The target is the bacterial cell division protein ZapA.

Target sequence: MSHRVKVEIYDQPYTISGELDPEYVTQLARLVDEKMRGIARDSGTVDSVRVAVLAALAIADELESLRQEHARRDASVRERAERCLTLVERALRQSA

Starting nanobody, numbered sequentially along the chain: QVQLQESGGGLVQAGGSLRLSCAASGNIRLPLLMGWYRQAPGKEREFVASIDVLGDPNYADSVKGRFTISRDNAKNTVYLQMNSLKPEDTAVYYCAVKEFEAGSSGESLTYWGQGTQVTVSS

Structure prediction before any mutation:
């Protein structure tokens, strides 16, 4: 066990054990806490389970959005690389 | 980018009913909260009702028991059933949609409709 990290999320204490950097784990906890508090304020609810589910949905949406953007960028780079390869191959054959 | 279209407002006698609708369109990803606010002449905009994406409603005390909010997630549409209307319910009713901004841990984006007039005559 490399580290034991104490964090507070939505007024509840937790101890998280593992090899991840303690400061990084603290940042993860802060992110979740801030999402939950923002949702609770906006929705007017104090039911912590419902707030946690809504926060998980928001995080899942952000993750999926980033995955889709990454996939689009990879496809664009690959397409441009293939066009460049085609042009170079033609130029080498013509100059030979 | 996001457009909110309210409908269903109008003139009604006290004790009557109206049903407001608001359809959200455009670049909406996850509308975590949809709701209604109202503003009477010379007054500040006030909260009326909201409903989260899981279907749990929240109401202002002044409308509890008379208004019912619902939403259709497939259509990104929120409804407000207004029963037992009173002259003090007269206001412009605004649709609101909230979602969290990408990359933000606690910030939300609120989109507003242009409003629909509800007038309750005595």
């Amino acid at each position: 066990m490399s580290h034991r990290v104490k964090v507070e999320i939505y007024d509840q204490p937790y101890t998280i054990s593992g090899e991840l950097d303690p400061e990084y784990v603290t940042q993860l906890a802060r992110l979740v806490d801030e999402k939950m508090r923002g949702i609770a304020r906006d929705s007017g609810t104090v039911d912590s389970v419902r707030v946690a589910v809504l926060a998980a949905l928001a995080i899942a949406d952000e993750l999926e959005s980033l995955r889709q953007e990454h996939a689009r960028r990879d496809a664009s780079v690959r397409e441009r690389a293939e066009r460049c390869l085609t042009l170079v191959e033609r130029a080498l054959r013509q100059s030979a | 980018q996001v457009q909110l279209q309210e409908s269903g407002g109008g003139l009604v006698q006290a004790g009557g009913s109206l049903r407001l609708s608001c359809a959200a369109s455009g670049n909406i990803r996850l509308p975590l909260l949809m709701g209604w606010y109202r503003q009477a002449p010379g007054k500040e905009r006030e909260f009326v009702a909201s409903i989260d994406v899981l279907g749990d409603p929240n109401y202002a005390d002044s409308v509890k028991g008379r208004f019912t909010i619902s939403r259709d997630n497939a259509k990104n549409t929120v409804y407000l059933q207004m029963n037992s209307l009173k002259p003090e319910d007269t206001a412009v009713y605004y649709c609101a949609v909230k979602e969290f901004e990408a990359g933000s841990s606690g910030e939300s984006l609120t989109y507003w409709g242009q409003g629909t007039q509800v007038t309750v005559s005595s």

All structures and binding outcomes described here are computed, not measured.

What happens when the nanobody takes Ser50→Tyr and Leu54→Pro in CDR2? The variant underperforms the starting design, our baseline, in silico. The binder's Ser50 only grazes the target's Ser43, while its Leu54 nestles against the target's Arg50, Val53 and Leu54. After the swaps, the model cannot place the nanobody with confidence. Proline may spoil that greasy contact or tyrosine may crowd its surroundings, but the effects cannot be separated.

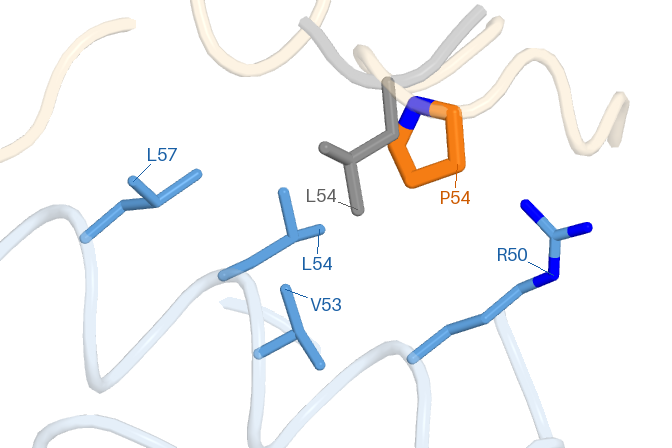
Leu54→Pro near the target's Arg50, Val53 and Leu54, with the old side chain gray, the new one orange and target residues blue. Each close-up shows one of several predicted models, with close polar atoms joined by dashes; some don't hold up in repeat predictions, and the text doesn't count them.

How about Leu30→Arg in CDR1 with Ser105→Thr in CDR3? Computed binding goes down. In the baseline, Leu30 lies against the target's Leu57 and Asp61, and Ser105 rests on its Glu34. Arginine might seem a good partner for Asp61, but it puts a charge beside the nonpolar Leu57. With no reliable pose for the variant, that explanation is only a guess.

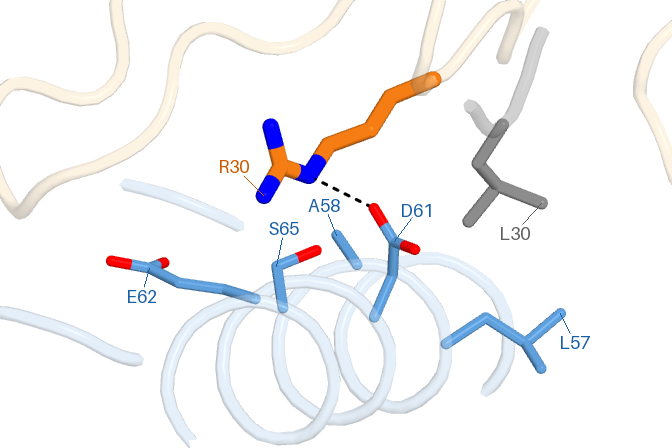
Leu30→Arg beside the target's Leu57, Ala58 and Asp61.

What do Leu33→Tyr in CDR1 and Leu54→Gln in CDR2 do? Together they are predicted to diminish binding. The binder's Leu33 normally sits against the target's Asp42 and Ser43, and tyrosine needs more room there. Glutamine, meanwhile, brings a polar amide to the patch around the target's Val53. Either could be costly, and again no dependable pose emerges.

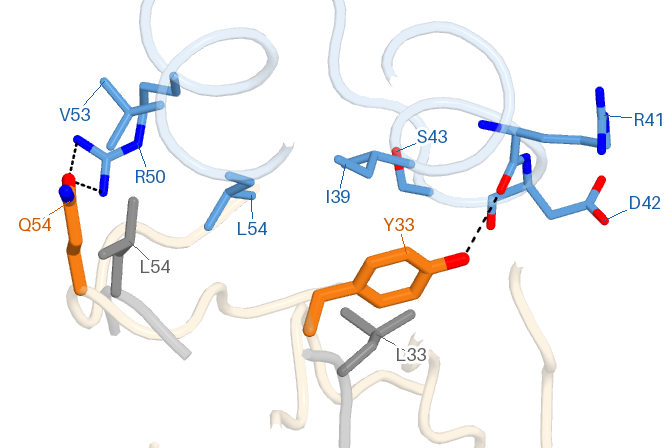
Leu33→Tyr and Leu54→Gln with the target's Asp42, Ser43, Arg50, Val53 and Leu54.

What if CDR3 is reworked with Phe100→Val, Gly103→Tyr and Gly106→Tyr? Computed binding stays about level, so the baseline stands. Phe100 covers the target's Gly38 and Ile39, whereas valine lies against Ala58 and Asp61. Tyr103 takes over the vacated surface, trading glycine's backbone hydrogen bond to Glu62 for one to Lys35 and also bonding to Asp42. Tyr106 finds no lasting partner.

In CDR1, Arg29 gains a hydrogen bond to the target's Ser65, but Leu30 loses Leu57. Gains and losses seem to cancel.

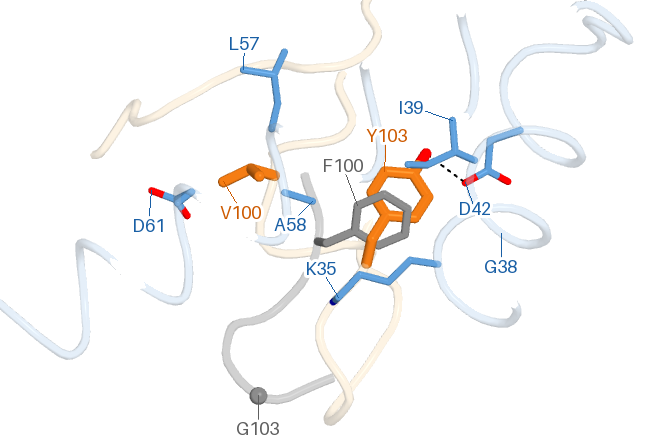
Phe100→Val and Gly103→Tyr among the target's Gly38, Ile39, Asp42, Ala58 and Asp61.

And Phe100→Tyr on its own? This variant outperforms the baseline in silico and replaces it. The ring gives up the target's Gly38 but stays on Ile39, and now also touches and hydrogen-bonds to Asp42. Tyrosine plausibly suits this spot because it offers a ring to the hydrophobic residue and a hydroxyl to the acidic one. The binder's Leu32 also reaches Ile39 and the backbone of its Glu101 bonds to Lys35, though Ser105 slips off Glu34.

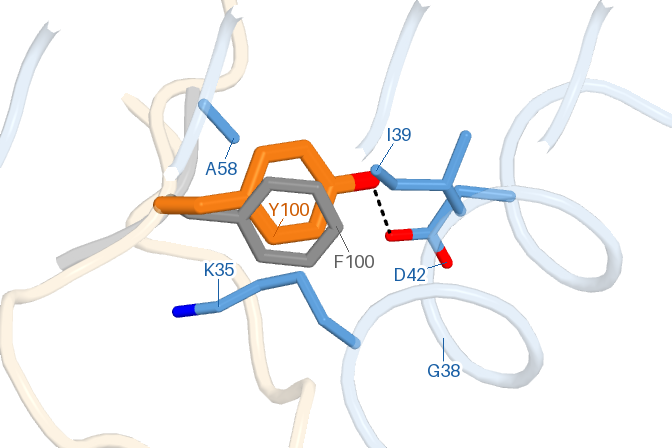
Phe100→Tyr next to the target's Gly38, Ile39 and Asp42.

With Tyr100 in place, how do Asp52→Val in CDR2 and Lys98→Asn and Gly103→Val in CDR3 fare? The result is expected to be a weaker binder. Val52 still touches the target's Leu54 but cannot keep aspartate's salt bridge to Arg50, and Asn98 loses lysine's contact with Asp42. Val103 engages Glu62 more closely than glycine does, apparently too little to compensate. The binder's Leu32 also leaves Ile39, and its Asn58 loses a hydrogen bond to the Ser43 backbone.

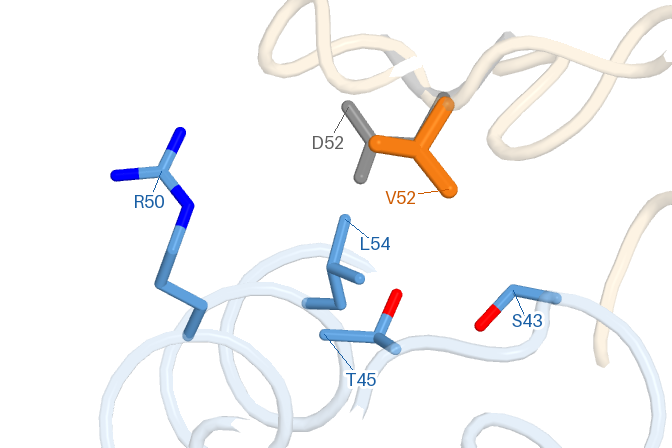
Asp52→Val facing the target's Arg50 and Leu54.

What about the conservative swap Leu30→Ile? It underperforms the baseline in silico. Isoleucine keeps the contact with the target's Asp61 but misses Leu57, and the binder's Leu32 comes off Ile39. The two side chains are equally large and both hydrophobic, so shape is the likely issue: isoleucine branches closer to the backbone than leucine.

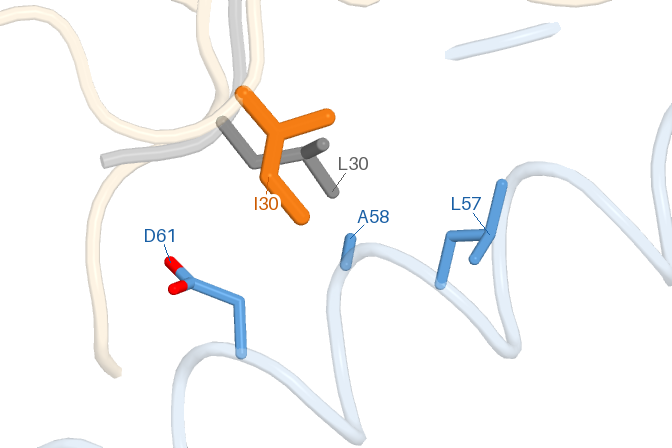
Leu30→Ile alongside the target's Leu57 and Asp61.

How does the nanobody respond to Arg29→Lys in CDR1 and Tyr100→Arg in CDR3? Computed binding drops. Arg29 lies against the target's Asp61 and Ser65 and forms a salt bridge with Asp61, while lysine manages just a hydrogen bond to Ser65. Arg100 picks up the bridge to Asp61 and touches Ala58 and Glu62, abandoning tyrosine's place on Ile39 and Asp42.

The binder's Lys98 gains a salt bridge to Asp42, but its Leu32 loses Ile39. New charge pairs do not seem to repay what is lost.

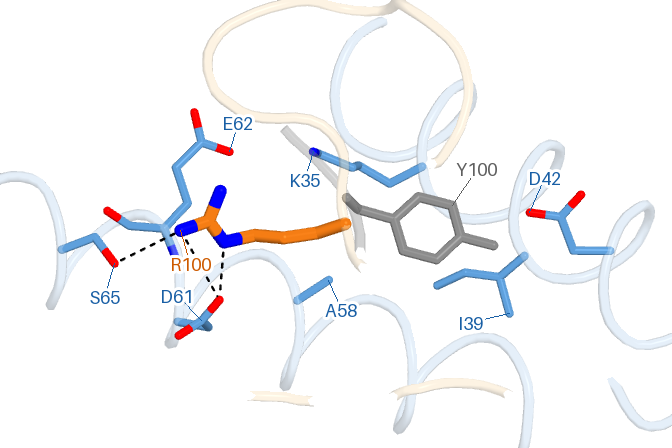
Tyr100→Arg amid the target's Ile39, Asp42, Ala58, Asp61 and Glu62.

What comes of Asp52→Gly alone? It is predicted to diminish binding sharply, and the model no longer settles on a pose. The binder's Asp52 pairs with the target's Arg50 and leans on its Leu54. Glycine has no side chain for either job and may also loosen CDR2, so the loss cannot be pinned on charge alone.

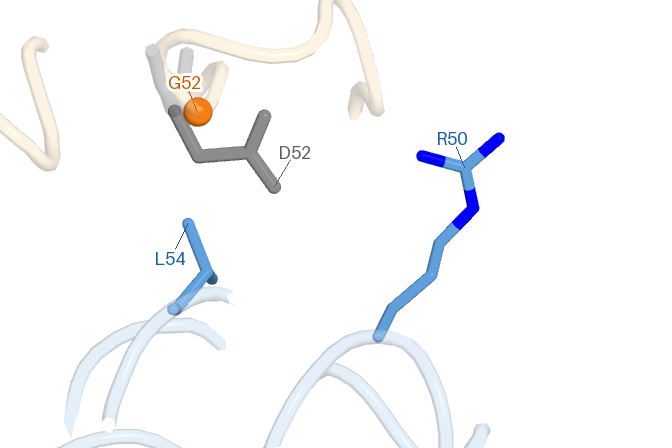
Asp52→Gly near the target's Arg50 and Leu54.

What if Tyr100→Phe is paired with Ala102→Lys in CDR3? A weaker binder is expected. Phenylalanine returns to the target's Gly38 and Ile39 without the hydrogen bond to Asp42. Lys102 touches Glu62 as alanine does, but forms no salt bridge and loses alanine's backbone hydrogen bond. Once more, the binder's Lys98 bridges to Asp42 while its Leu32 leaves Ile39. The result fits the earlier preference for tyrosine, though Lys102 may contribute.

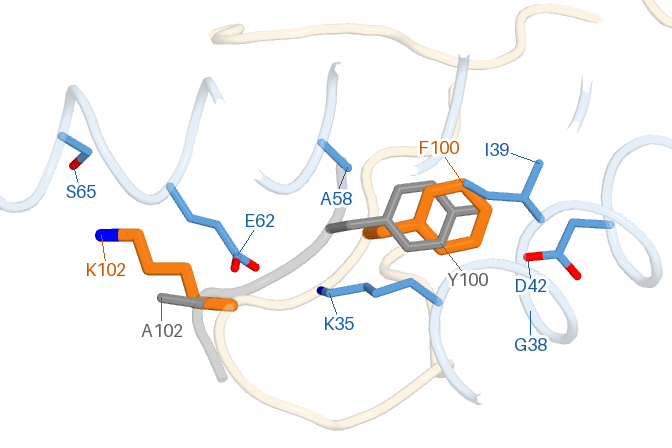
Tyr100→Phe and Ala102→Lys with the target's Gly38, Ile39, Asp42 and Glu62.

Where do Arg29→Glu and Leu33→Asn in CDR1 lead? Computed binding goes down steeply. Glu29 hydrogen-bonds to the target's Ser65, but puts a negative charge near Asp61, where arginine makes a salt bridge. Asn33 only brushes Asp42, giving up leucine's fit against Asp42 and Ser43. Charge repulsion and lost packing probably both matter, outweighing a salt bridge gained between the binder's Lys98 and Asp42.

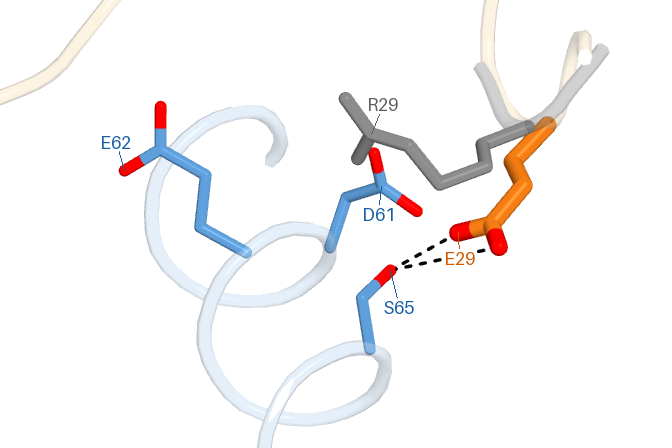
Arg29→Glu near the target's Asp61, Glu62 and Ser65.

What does the binder's Leu54→Arg do by itself? The variant badly underperforms in silico, with no trustworthy pose. Leucine fits against the target's Val53, Leu54 and Arg50, whereas arginine would bring a positive charge to a greasy patch that already has one. Along with the proline and glutamine variants, this suggests the site favors a hydrophobic side chain of leucine's shape.

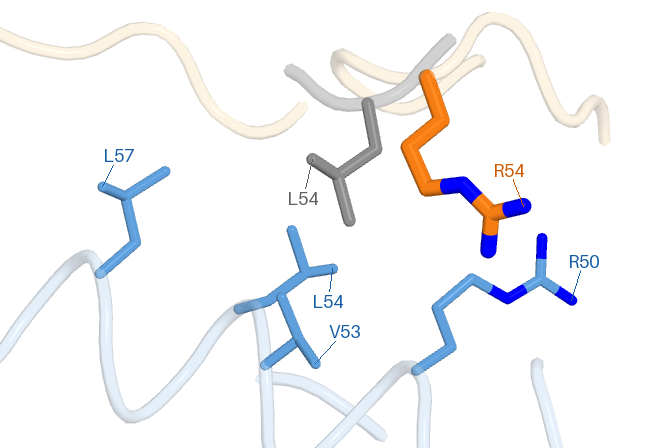
Leu54→Arg by the target's Arg50, Val53 and Leu54.

How about Leu30→Gly? This swap is predicted to diminish binding. The contacts with the target's Leu57 and Asp61 disappear, and glycine makes no steady ones in their place. Variants with arginine, isoleucine and glycine here all trail their baselines, which points to leucine's particular fit against Leu57.

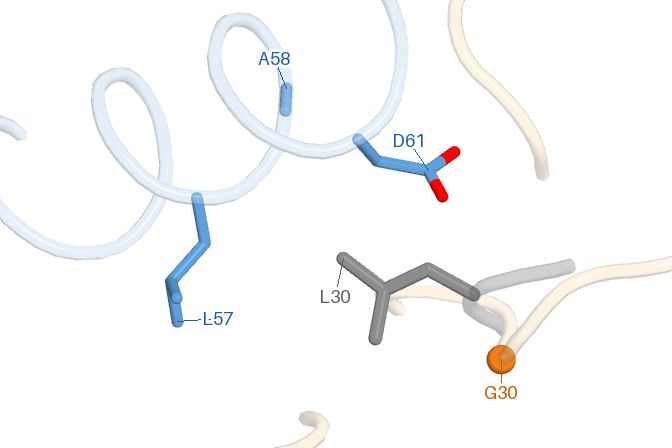
Leu30→Gly opposite the target's Leu57 and Asp61.

What follows from Asp52→Asn in CDR2 and Glu101→Pro in CDR3? Computed binding goes up, and both swaps enter the baseline. Asn52 gives up the salt bridge to the target's Arg50 but stays on its Leu54 and hydrogen-bonds to Ser43 and Thr45. Pro101 loses glutamate's backbone bond to Lys35 and makes only glancing contact. Elsewhere, the binder's Arg29 gains a hydrogen bond to Gln68, and its Asn58 loses one to Ser43.

So the salt bridge at position 52 is dispensable in this setting, perhaps because asparagine finds polar partners that valine and glycine side chains cannot. Proline may also stiffen CDR3, so neither swap gets sole credit.

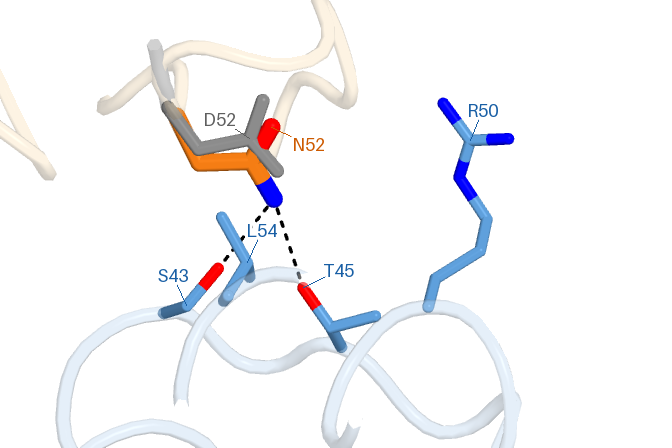
Asp52→Asn among the target's Ser43, Thr45, Arg50 and Leu54.

What about Leu33→Ile, Ser50→Asn and Ser105→Gly, one in each CDR? The trio is predicted to boost binding and becomes the baseline. Ile33 keeps leucine's contacts with the target's Asp42 and Ser43. Asn50 hydrogen-bonds to the Asp42 backbone, where serine merely skims Ser43. Gly105 exchanges a faint touch on Glu34 for a backbone bond to Lys35, perhaps helped by glycine's flexibility.

Neighbors adjust too: the binder's Leu32 moves from the target's Ala58 to Leu54, Ala102 reaches Leu66, and the Gly106 backbone bonds to Arg41. Arg29 loses a bond to the Asp61 backbone, and Tyr100 packs less against Asp42. The gain belongs to the swaps as a group.

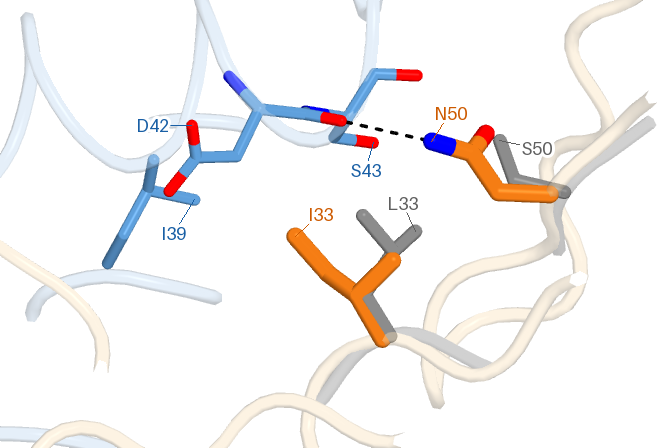
Leu33→Ile and Ser50→Asn beside the target's Ile39, Asp42 and Ser43.

And Ser104→Leu in CDR3? Computed binding is essentially unchanged, and the baseline keeps serine. Leucine loses the hydrogen bond to the target's Lys35 and finds no stable contact, while the binder's Ala102 and Gly106 let go of Leu66 and Arg41. However, backbone bonds to Lys35 form at Tyr100 and Pro101, and Tyr100 settles back against Asp42. The loop appears able to compensate.

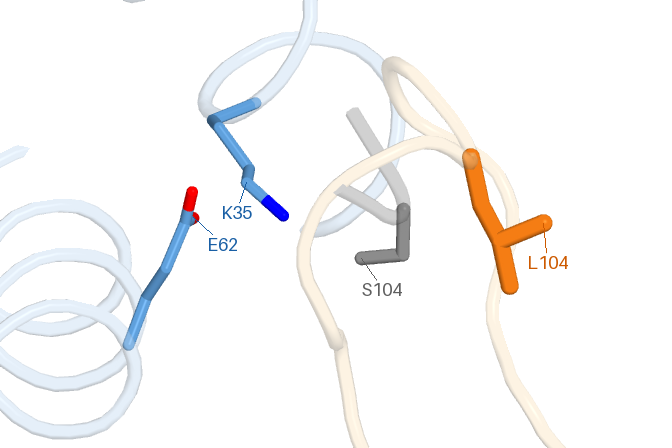
Ser104→Leu near the target's Lys35 and Glu62.

The best design overall therefore carries Leu33→Ile, Ser50→Asn, Asp52→Asn, Phe100→Tyr, Glu101→Pro and Ser105→Gly. It is expected to be a much stronger binder than the starting nanobody, and its interface is modelled with confidence.

Final sequence: QVQLQESGGGLVQAGGSLRLSCAASGNIRLPLIMGWYRQAPGKEREFVANINVLGDPNYADSVKGRFTISRDNAKNTVYLQMNSLKPEDTAVYYCAVKEYPAGSGGESLTYWGQGTQVTVSS

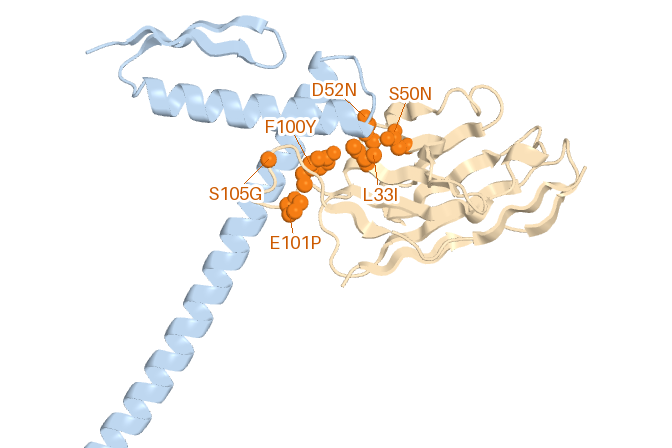
The whole final complex, with the target pale blue, the binder pale orange and side chains that differ from the start as orange spheres.

What does ZapA want from a binder? The predictions favor well-fitted hydrophobic side chains on its helical surface: leucine at binder position 54 against the target's Arg50, Val53 and Leu54, leucine at 30 against Leu57, leucine at 32 against Ile39, and isoleucine or leucine at 33 against Asp42 and Ser43. Tyrosine at 100 spans the target's Ile39 and Asp42.

Around that core, they favor matched polar groups. The binder's Arg29 pairs with the target's Asp61, its Asp56 pairs with Arg50, and its Lys98 rests on Asp42. Asparagines at binder positions 50 and 52 hydrogen-bond to the target's Asp42, Ser43 and Thr45. The tip of CDR3 seems more forgiving, with small residues reaching the target's Lys35 and Arg41, largely through their backbone.

The predictions argue against glycine at binder positions 30 or 52, even a subtle change of shape at 30, and a positive charge at 54. With less certainty, because those swaps came in combination, they also disfavor an acid facing the target's Asp61, tyrosine or asparagine at binder position 33, and trading the ring at 100 for a salt bridge.